Designing a minibinder for an Asp23/Gls24 family protein

A strand at a protein's surface poses a double chemical problem: its backbone needs hydrogen-bond partners, while its side chains, some oily and some charged, need matching neighbors. The site considered here combines such a strand with nearby helices and loops. It belongs to an Asp23/Gls24 family envelope stress response protein from an unclassified Curtobacterium, and the sequence may represent just one domain.

Target sequence: MAHPDPRLRLALTEAAVRGLVRRAGDTMGGVVMGRCVLAGDLEQPGATVRIDVTAGLAYGEPAEPTAERLRRTVTETVQRHTGLVVEAVDVRFDDVYLP

Starting binder, 92 residues: SSPGPGEGEITVSLDADGNLIMPPVQLYDKNGNPMYVQIEIVLPDGSPVTAENAEDFEADDFEAENEEELSEEARERAREAVRKALEVLRAQ

The predicted pose of the binder on its target:
Amino acid sequence: MAHPDPRLRLALTEAAVRGLVRRAGDTMGGVVMGRCVLAGDLEQPGATVRIDVTAGLAYGEPAEPTAERLRRTVTETVQRHTGLVVEAVDVRFDDVYLP
Amino acid sequence: SSPGPGEGEITVSLDADGNLIMPPVQLYDKNGNPMYVQIEIVLPDGSPVTAENAEDFEADDFEAENEEELSEEARERAREAVRKALEVLRAQ
Repeated sequence: MAHPDPRLRLALTEAAVRGLVRRAGDTMGGVVMGRCVLAGDLEQPGATVRIDVTAGLAYGEPAEPTAERLRRTVTETVQRHTGLVVEAVDVRFDDVYLP
Repeated sequence: SSPGPGEGEITVSLDADGNLIMPPVQLYDKNGNPMYVQIEIVLPDGSPVTAENAEDFEADDFEAENEEELSEEARERAREAVRKALEVLRAQ
């Protein structure tokens, strides 16, 4: 008698994706990552996601070039390591800190 | 800490192409009923975890899609499976 081949799927959590985003930003330098919010349907193949982050900006860092670098770093890291498609990364600097 | 009563160790290896091989394992659901399952560890798009991204993840980053249906012991054994899989992938 044929047995079904049931699968127990262990999937990457939304919290883990947020952790990946924070680590990518904190590794980049010049920022300290804060809150990260993901929007989108993460359960669909080819899922797209929008990412909203807040961060502290290091004193002396230029805001817009640093935001652009952060958006690129987060997009590249998430797409490479999760297979999600990132539609947008919105960056808000809500603090300035002394490194 | 030791795992609770188990049906044996979870073994993890790689095939020639670098894909994870995990033999099916017997686990128990929250009501004590046995389950004989093939464990799969997947990214959000359904693709498998690979050596290229294993360093970015830890065992706590993964959860069973039907976690509410598993016993606490089964959840811990699933976590052990992820931990072993990541170790094997990182060794490549």

All structures and binding changes described here come from a computational model, not from experiment.

In the starting model, the binder's fourth strand, including Q38, E40 and V42, pairs with the target's strand at L8, L10 and L12. The binder's fifth strand and adjoining loops bond to the target's backbone at R9, A11 and T13. Each mutant is made from, and compared with, the best design so far, called the reference. Mutations always refer to the binder.

1. L43F, F62P and L70F together are predicted to be deleterious. In the reference, loop residue L43 grazes the target's L12, H81 and T82, fifth-strand F62 rests against its L10, A11 and L12, and loop residue L70 meets its L8. The mutant has no reliable bound structure, so its contacts are unknown. Proline removes an aromatic ring and suits strands poorly, while the new phenylalanines need extra room, but these effects cannot be separated.

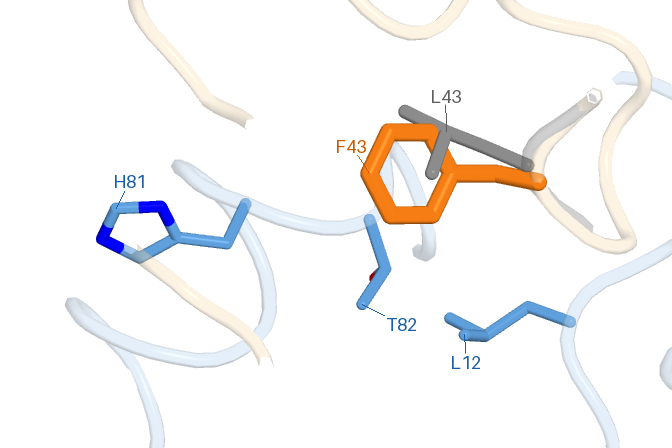
L43F near target L12, H81 and T82, with the mutant laid onto the reference pose; the old side chain is gray, the new one orange and target residues blue. These views use one predicted model apiece and draw its polar contacts as dashes; a bond that most other predictions lack is treated as absent in the text.

2. With V42F, the binder is less likely to bind, by the model. V42, in the fourth strand, lies against the target's R9 and A11 and hydrogen-bonds through its backbone to L10 and L12. The model cannot place the mutant with confidence. Valine is compact and favors strands, so a plausible inference is that the larger ring crowds the pairing.

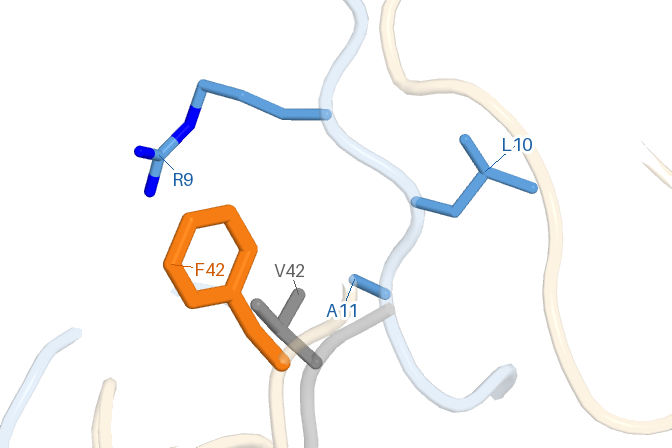
V42F beside target R9, L10 and A11.

3. D45N is predicted to be neutral. This loop residue touches the target's G83 both as aspartate and as asparagine. The two have nearly the same shape, which suggests that the contact does not need a negative charge. The reference is unchanged.

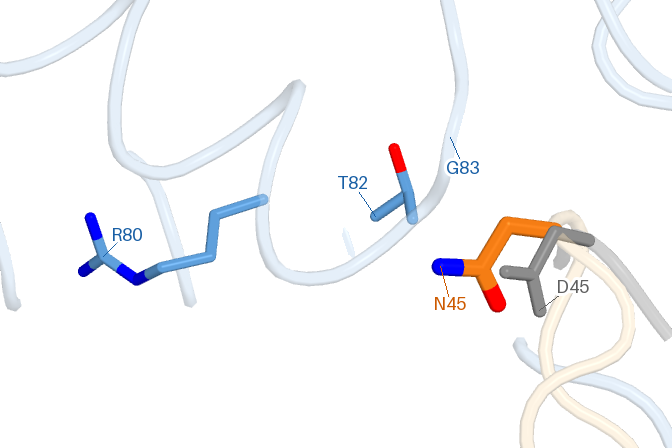
D45N near target R80, T82 and G83, with the old binder laid onto the new pose.

4. The combination L27N, L43V and L70F is expected to reduce affinity, and it yields no dependable pose. L27, in the third strand, only brushes the target's L8, against which L70 packs, and L43 sits lightly by the target's L12, H81 and T82. A polar amide and a bulkier ring could both disturb the surroundings of L8. L70F also appears in mutant 1, but it has company both times and cannot be singled out.

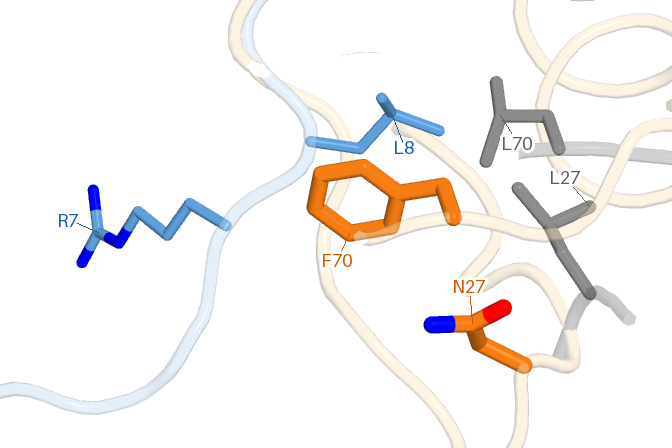
L70F and L27N near target R7 and L8.

5. F57N is predicted to be damaging. The ring of F57 extends from a binder loop onto the target's L12 and H81, covering a spot between strand and helix. Asparagine is smaller and polar, and probably cannot supply that nonpolar cover. This reading rests on the old contacts, since the mutant's position on the target is uncertain.

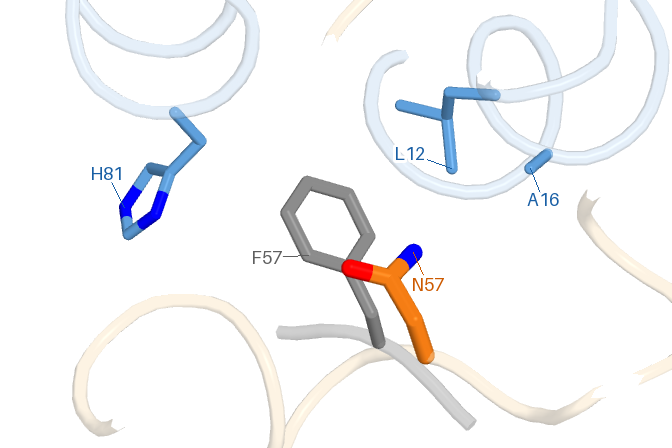
F57N with target L12, A16 and H81.

6. L43M, F57Q and A64Y make a mutant that is less likely to bind, by the model, with no trustworthy placement. Again a polar amide replaces the ring that covers the target's L12 and H81. Methionine alters the light contact at position 43, and tyrosine adds bulk where fifth-strand A64 skims the target's L8, R9 and L10. Losing F57 might suffice, judging from mutant 5, but the other mutations may contribute.

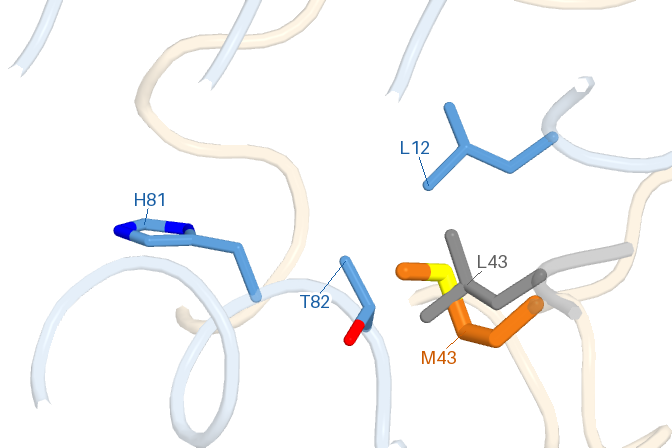
L43M next to target L12, H81 and T82.

7. M35V is predicted to be tolerated, with essentially no change. Although position 35 belongs to the fourth strand, neither methionine nor valine makes lasting contact with the target. This part of the strand appears to lie outside the working interface, and the mutation is not kept.

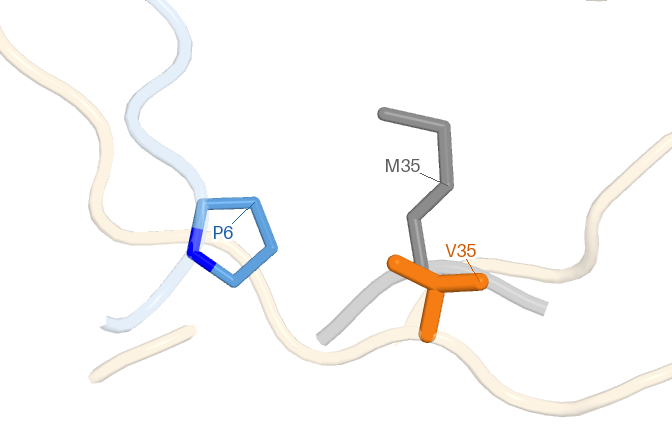
M35V with target P6.

8. For E52R, the model expects reduced affinity and finds no convincing complex. E52 lies in the binder's first helix and has no persistent target contact in the reference, so the contacts do not explain the result. One possibility is that reversing the charge is unfavorable near an arginine-rich site.

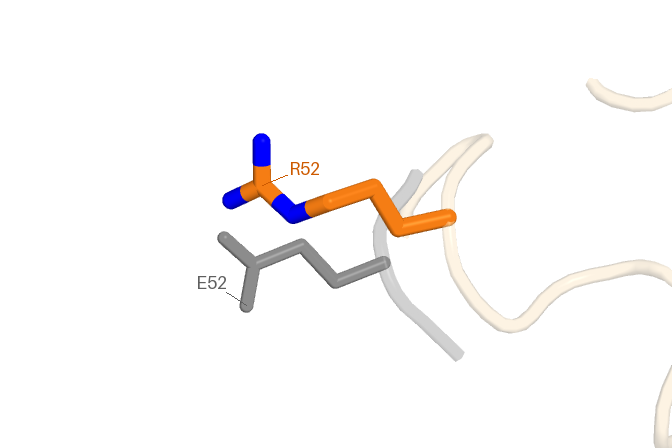
E52R, with no target residue close enough to be drawn.

9. Y36N, Q38P and A64F are jointly predicted to be deleterious, and the pose becomes uncertain. In the fourth strand, Y36 lightly touches the target's P6, and Q38 pairs with the backbone of its L8. Proline lacks an amide hydrogen and restricts the backbone, so it could disrupt this pairing. The lost ring at 36, or the added one at 64 beside the target's strand, could also matter.

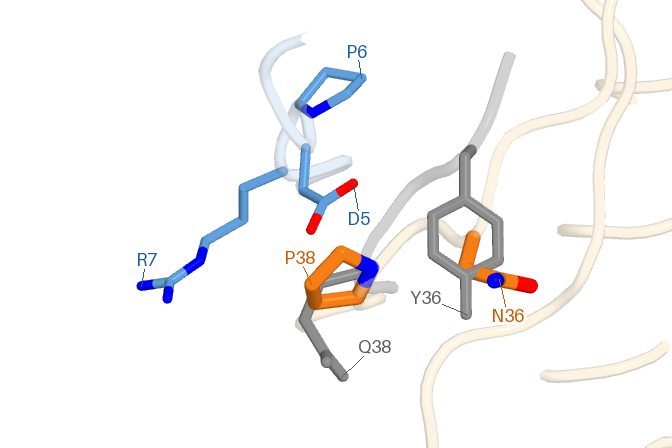
Q38P and Y36N alongside target D5, P6 and R7.

10. A64Q alone leaves the binder less likely to bind, by the model. Alanine makes only glancing contact with the target's L8, R9 and L10, yet glutamine leaves no credible pose. Together with the tyrosine and phenylalanine mutants, this suggests that there is little room here, although only glutamine is tested by itself. A light contact need not mean an empty space.

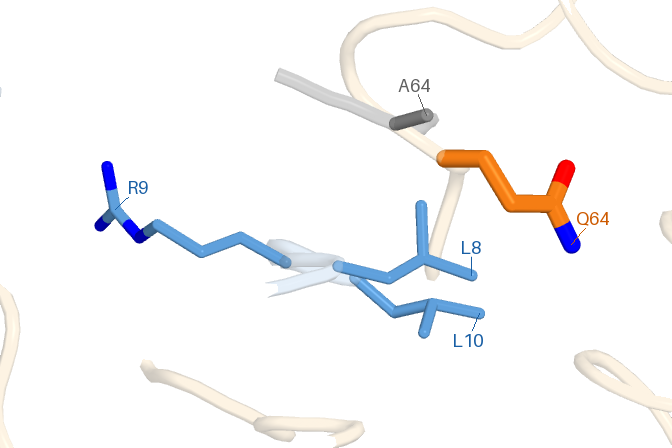
A64Q beside target L8, R9 and L10.

11. I39H, E40P and E52L are predicted to be damaging as a set. In the fourth strand, I39 nestles against the target's L8 and L10, while E40 forms salt bridges with its R7 and R9 and backbone bonds with L8 and L10. Histidine puts a polar ring among leucines, and proline removes both a charge and a backbone donor. E52L also removes a charge, from the first helix. With no reliable mutant structure, the blame cannot be divided.

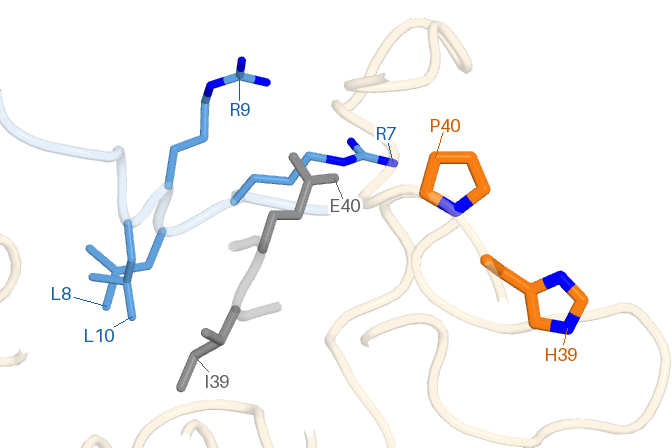
E40P and I39H by target R7, L8, R9 and L10, with the mutant laid onto the reference pose.

12. With S2P, D45N and E63K, the modelled interface improves. Position 2, near the binder's amino terminus, has no steady target contact before or after, and N45 still touches the target's G83. In the fifth strand, K63 keeps the backbone bond to the target's A11 but lacks the glutamate's packing against T13. These contacts do not account for the gain. D45N alone is predicted to be neutral, but the responsible mutation or combination remains unknown. All three are carried forward in the new reference.

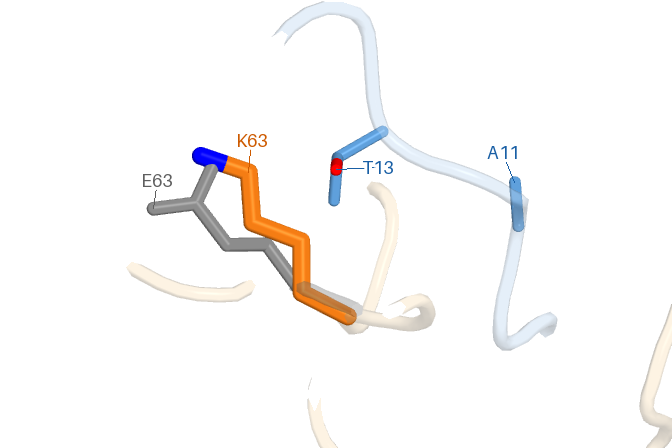
E63K near target A11 and T13.

13. D56L is expected to enhance affinity greatly. In the reference, D56 of the first helix lies against the target's H81. Leucine keeps that contact, and its backbone hydrogen-bonds to the target's R23, as this position also does in the starting design. Nearby, the binder's E52 gains a salt bridge to the target's R80 and packs against H81. Leucine is cheaper to remove from water than aspartate, so it may let this helix settle more closely against the target. This mutant becomes the reference.

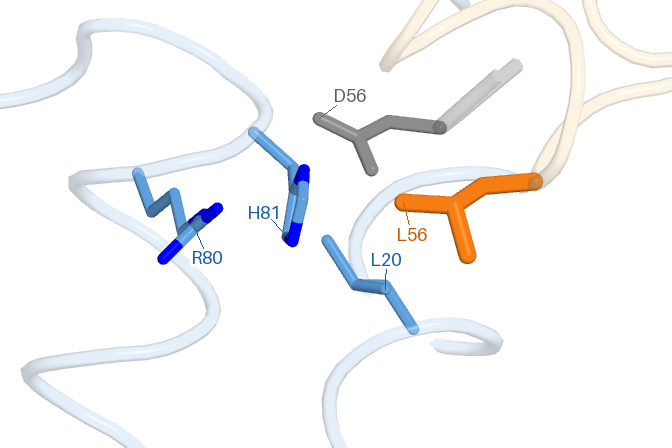
D56L among target L20, R80 and H81.

14. G4L, E67D and E73A are predicted to be neutral together. Positions 4 and 67 lie in loops and position 73 in the second helix, and none holds a stable target contact in either design. The interface seems indifferent to this set, which is not retained.

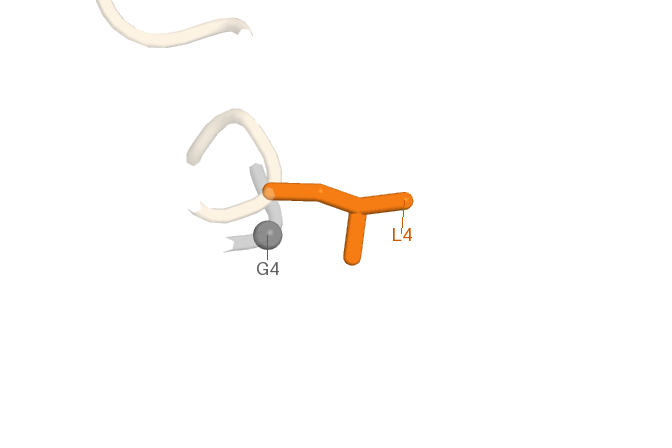
G4L, with no target residue near enough to be drawn.

15. With F57S, the modelled interface deteriorates sharply. Phenylalanine packs against the target's L12, whereas serine hardly reaches it. Along the binder's strand, I39 loses its packing with the target's L8, and V42 its packing with R9. New contacts from the binder's L43 to T82 and from its E52 to R80 evidently do not compensate. Like the asparagine and glutamine mutants, this points to a need for a large nonpolar side chain at 57.

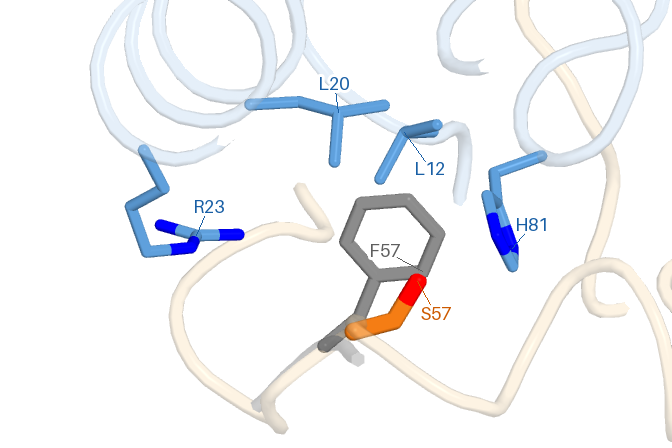
F57S with target L12, L20, R23 and H81.

16. E72P is predicted to be tolerated, without gain. Neither residue engages the target steadily. Proline often disrupts helices, but position 72 is near the start of the binder's second helix, where a missing amide hydrogen usually costs little. The reference stands.

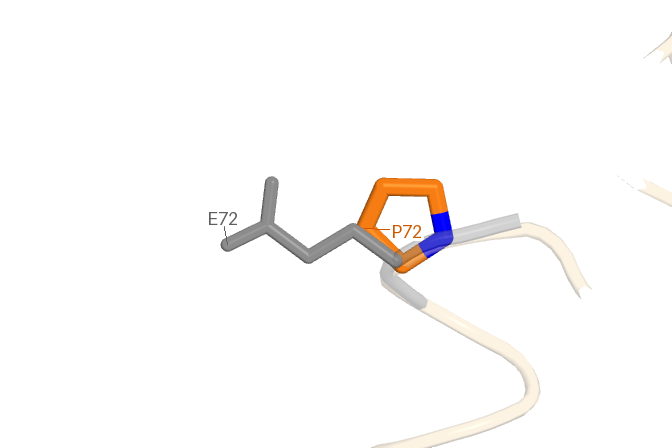
E72P, with no target residue in drawing range.

17. Q38F, N45Y and E52Q are predicted to be strongly deleterious. F38 retains the backbone pairing with the target's P6 and L8 and adds contact with D5. Y45 reaches beyond the target's G83 to Q44, P45, G46 and L84, and hydrogen-bonds to the backbone of A47. Q52, however, loses the salt bridge to R80 and the contact with H81. The binder's L43 gains packing on the target's L12, but I39 and I41 lose theirs on L8 and L10, respectively. The lost charge pair and loosened strand may outweigh the additions, though no mutation is isolated. New contacts do not guarantee a better design.

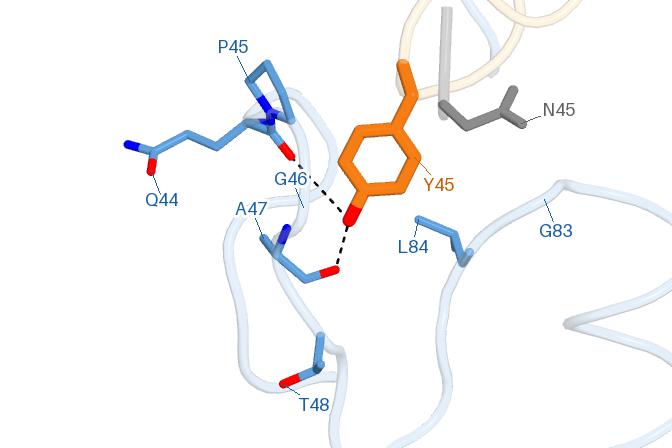
N45Y with target Q44, P45, G46, A47, T48, G83 and L84.

The best design overall is mutant 13, which carries S2P, D45N, D56L and E63K. It is predicted to bind far better than the starting design, and its interface is modelled with confidence.

Final binder: SPPGPGEGEITVSLDADGNLIMPPVQLYDKNGNPMYVQIEIVLPNGSPVTAENAELFEADDFKAENEEELSEEARERAREAVRKALEVLRAQ

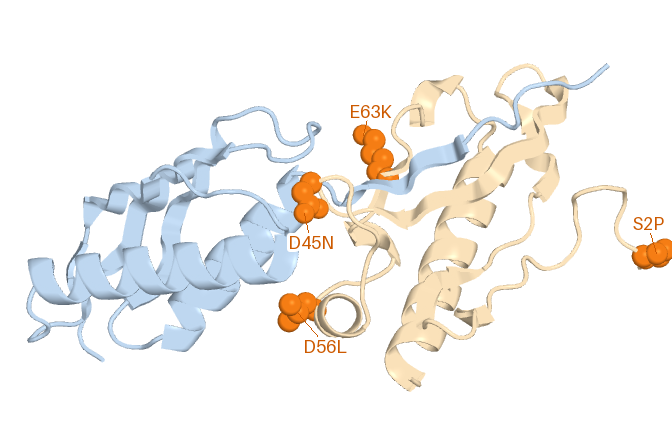
The final complex, with the target pale blue, the binder pale orange and side chains that differ from the start as orange spheres.

For this target, the predictions favor an intact pairing with its strand, through binder positions 38, 40 and 42 and again through 61, 63 and 65. Nonpolar side chains at binder positions 37, 39, 41, 44, 62, 70, 78 and 82 cover the target's L8, L10 and L12, while glutamates at 40 and 65 meet its arginines. These roles are read mainly from the modelled structure.

Single mutations give firmer support for a compact valine at 42, a small residue at 64 and a large hydrophobic ring at 57, against the target's L12. Beside the target's H81, the predictions favor leucine over aspartate at 56, along with a glutamate at 52 that can pair with R80. They argue against polar replacements at 57, added bulk at 42 or 64, and a positive charge at 52. Prolines in the pairing strands also look unfavorable, although they appear only in combined mutants.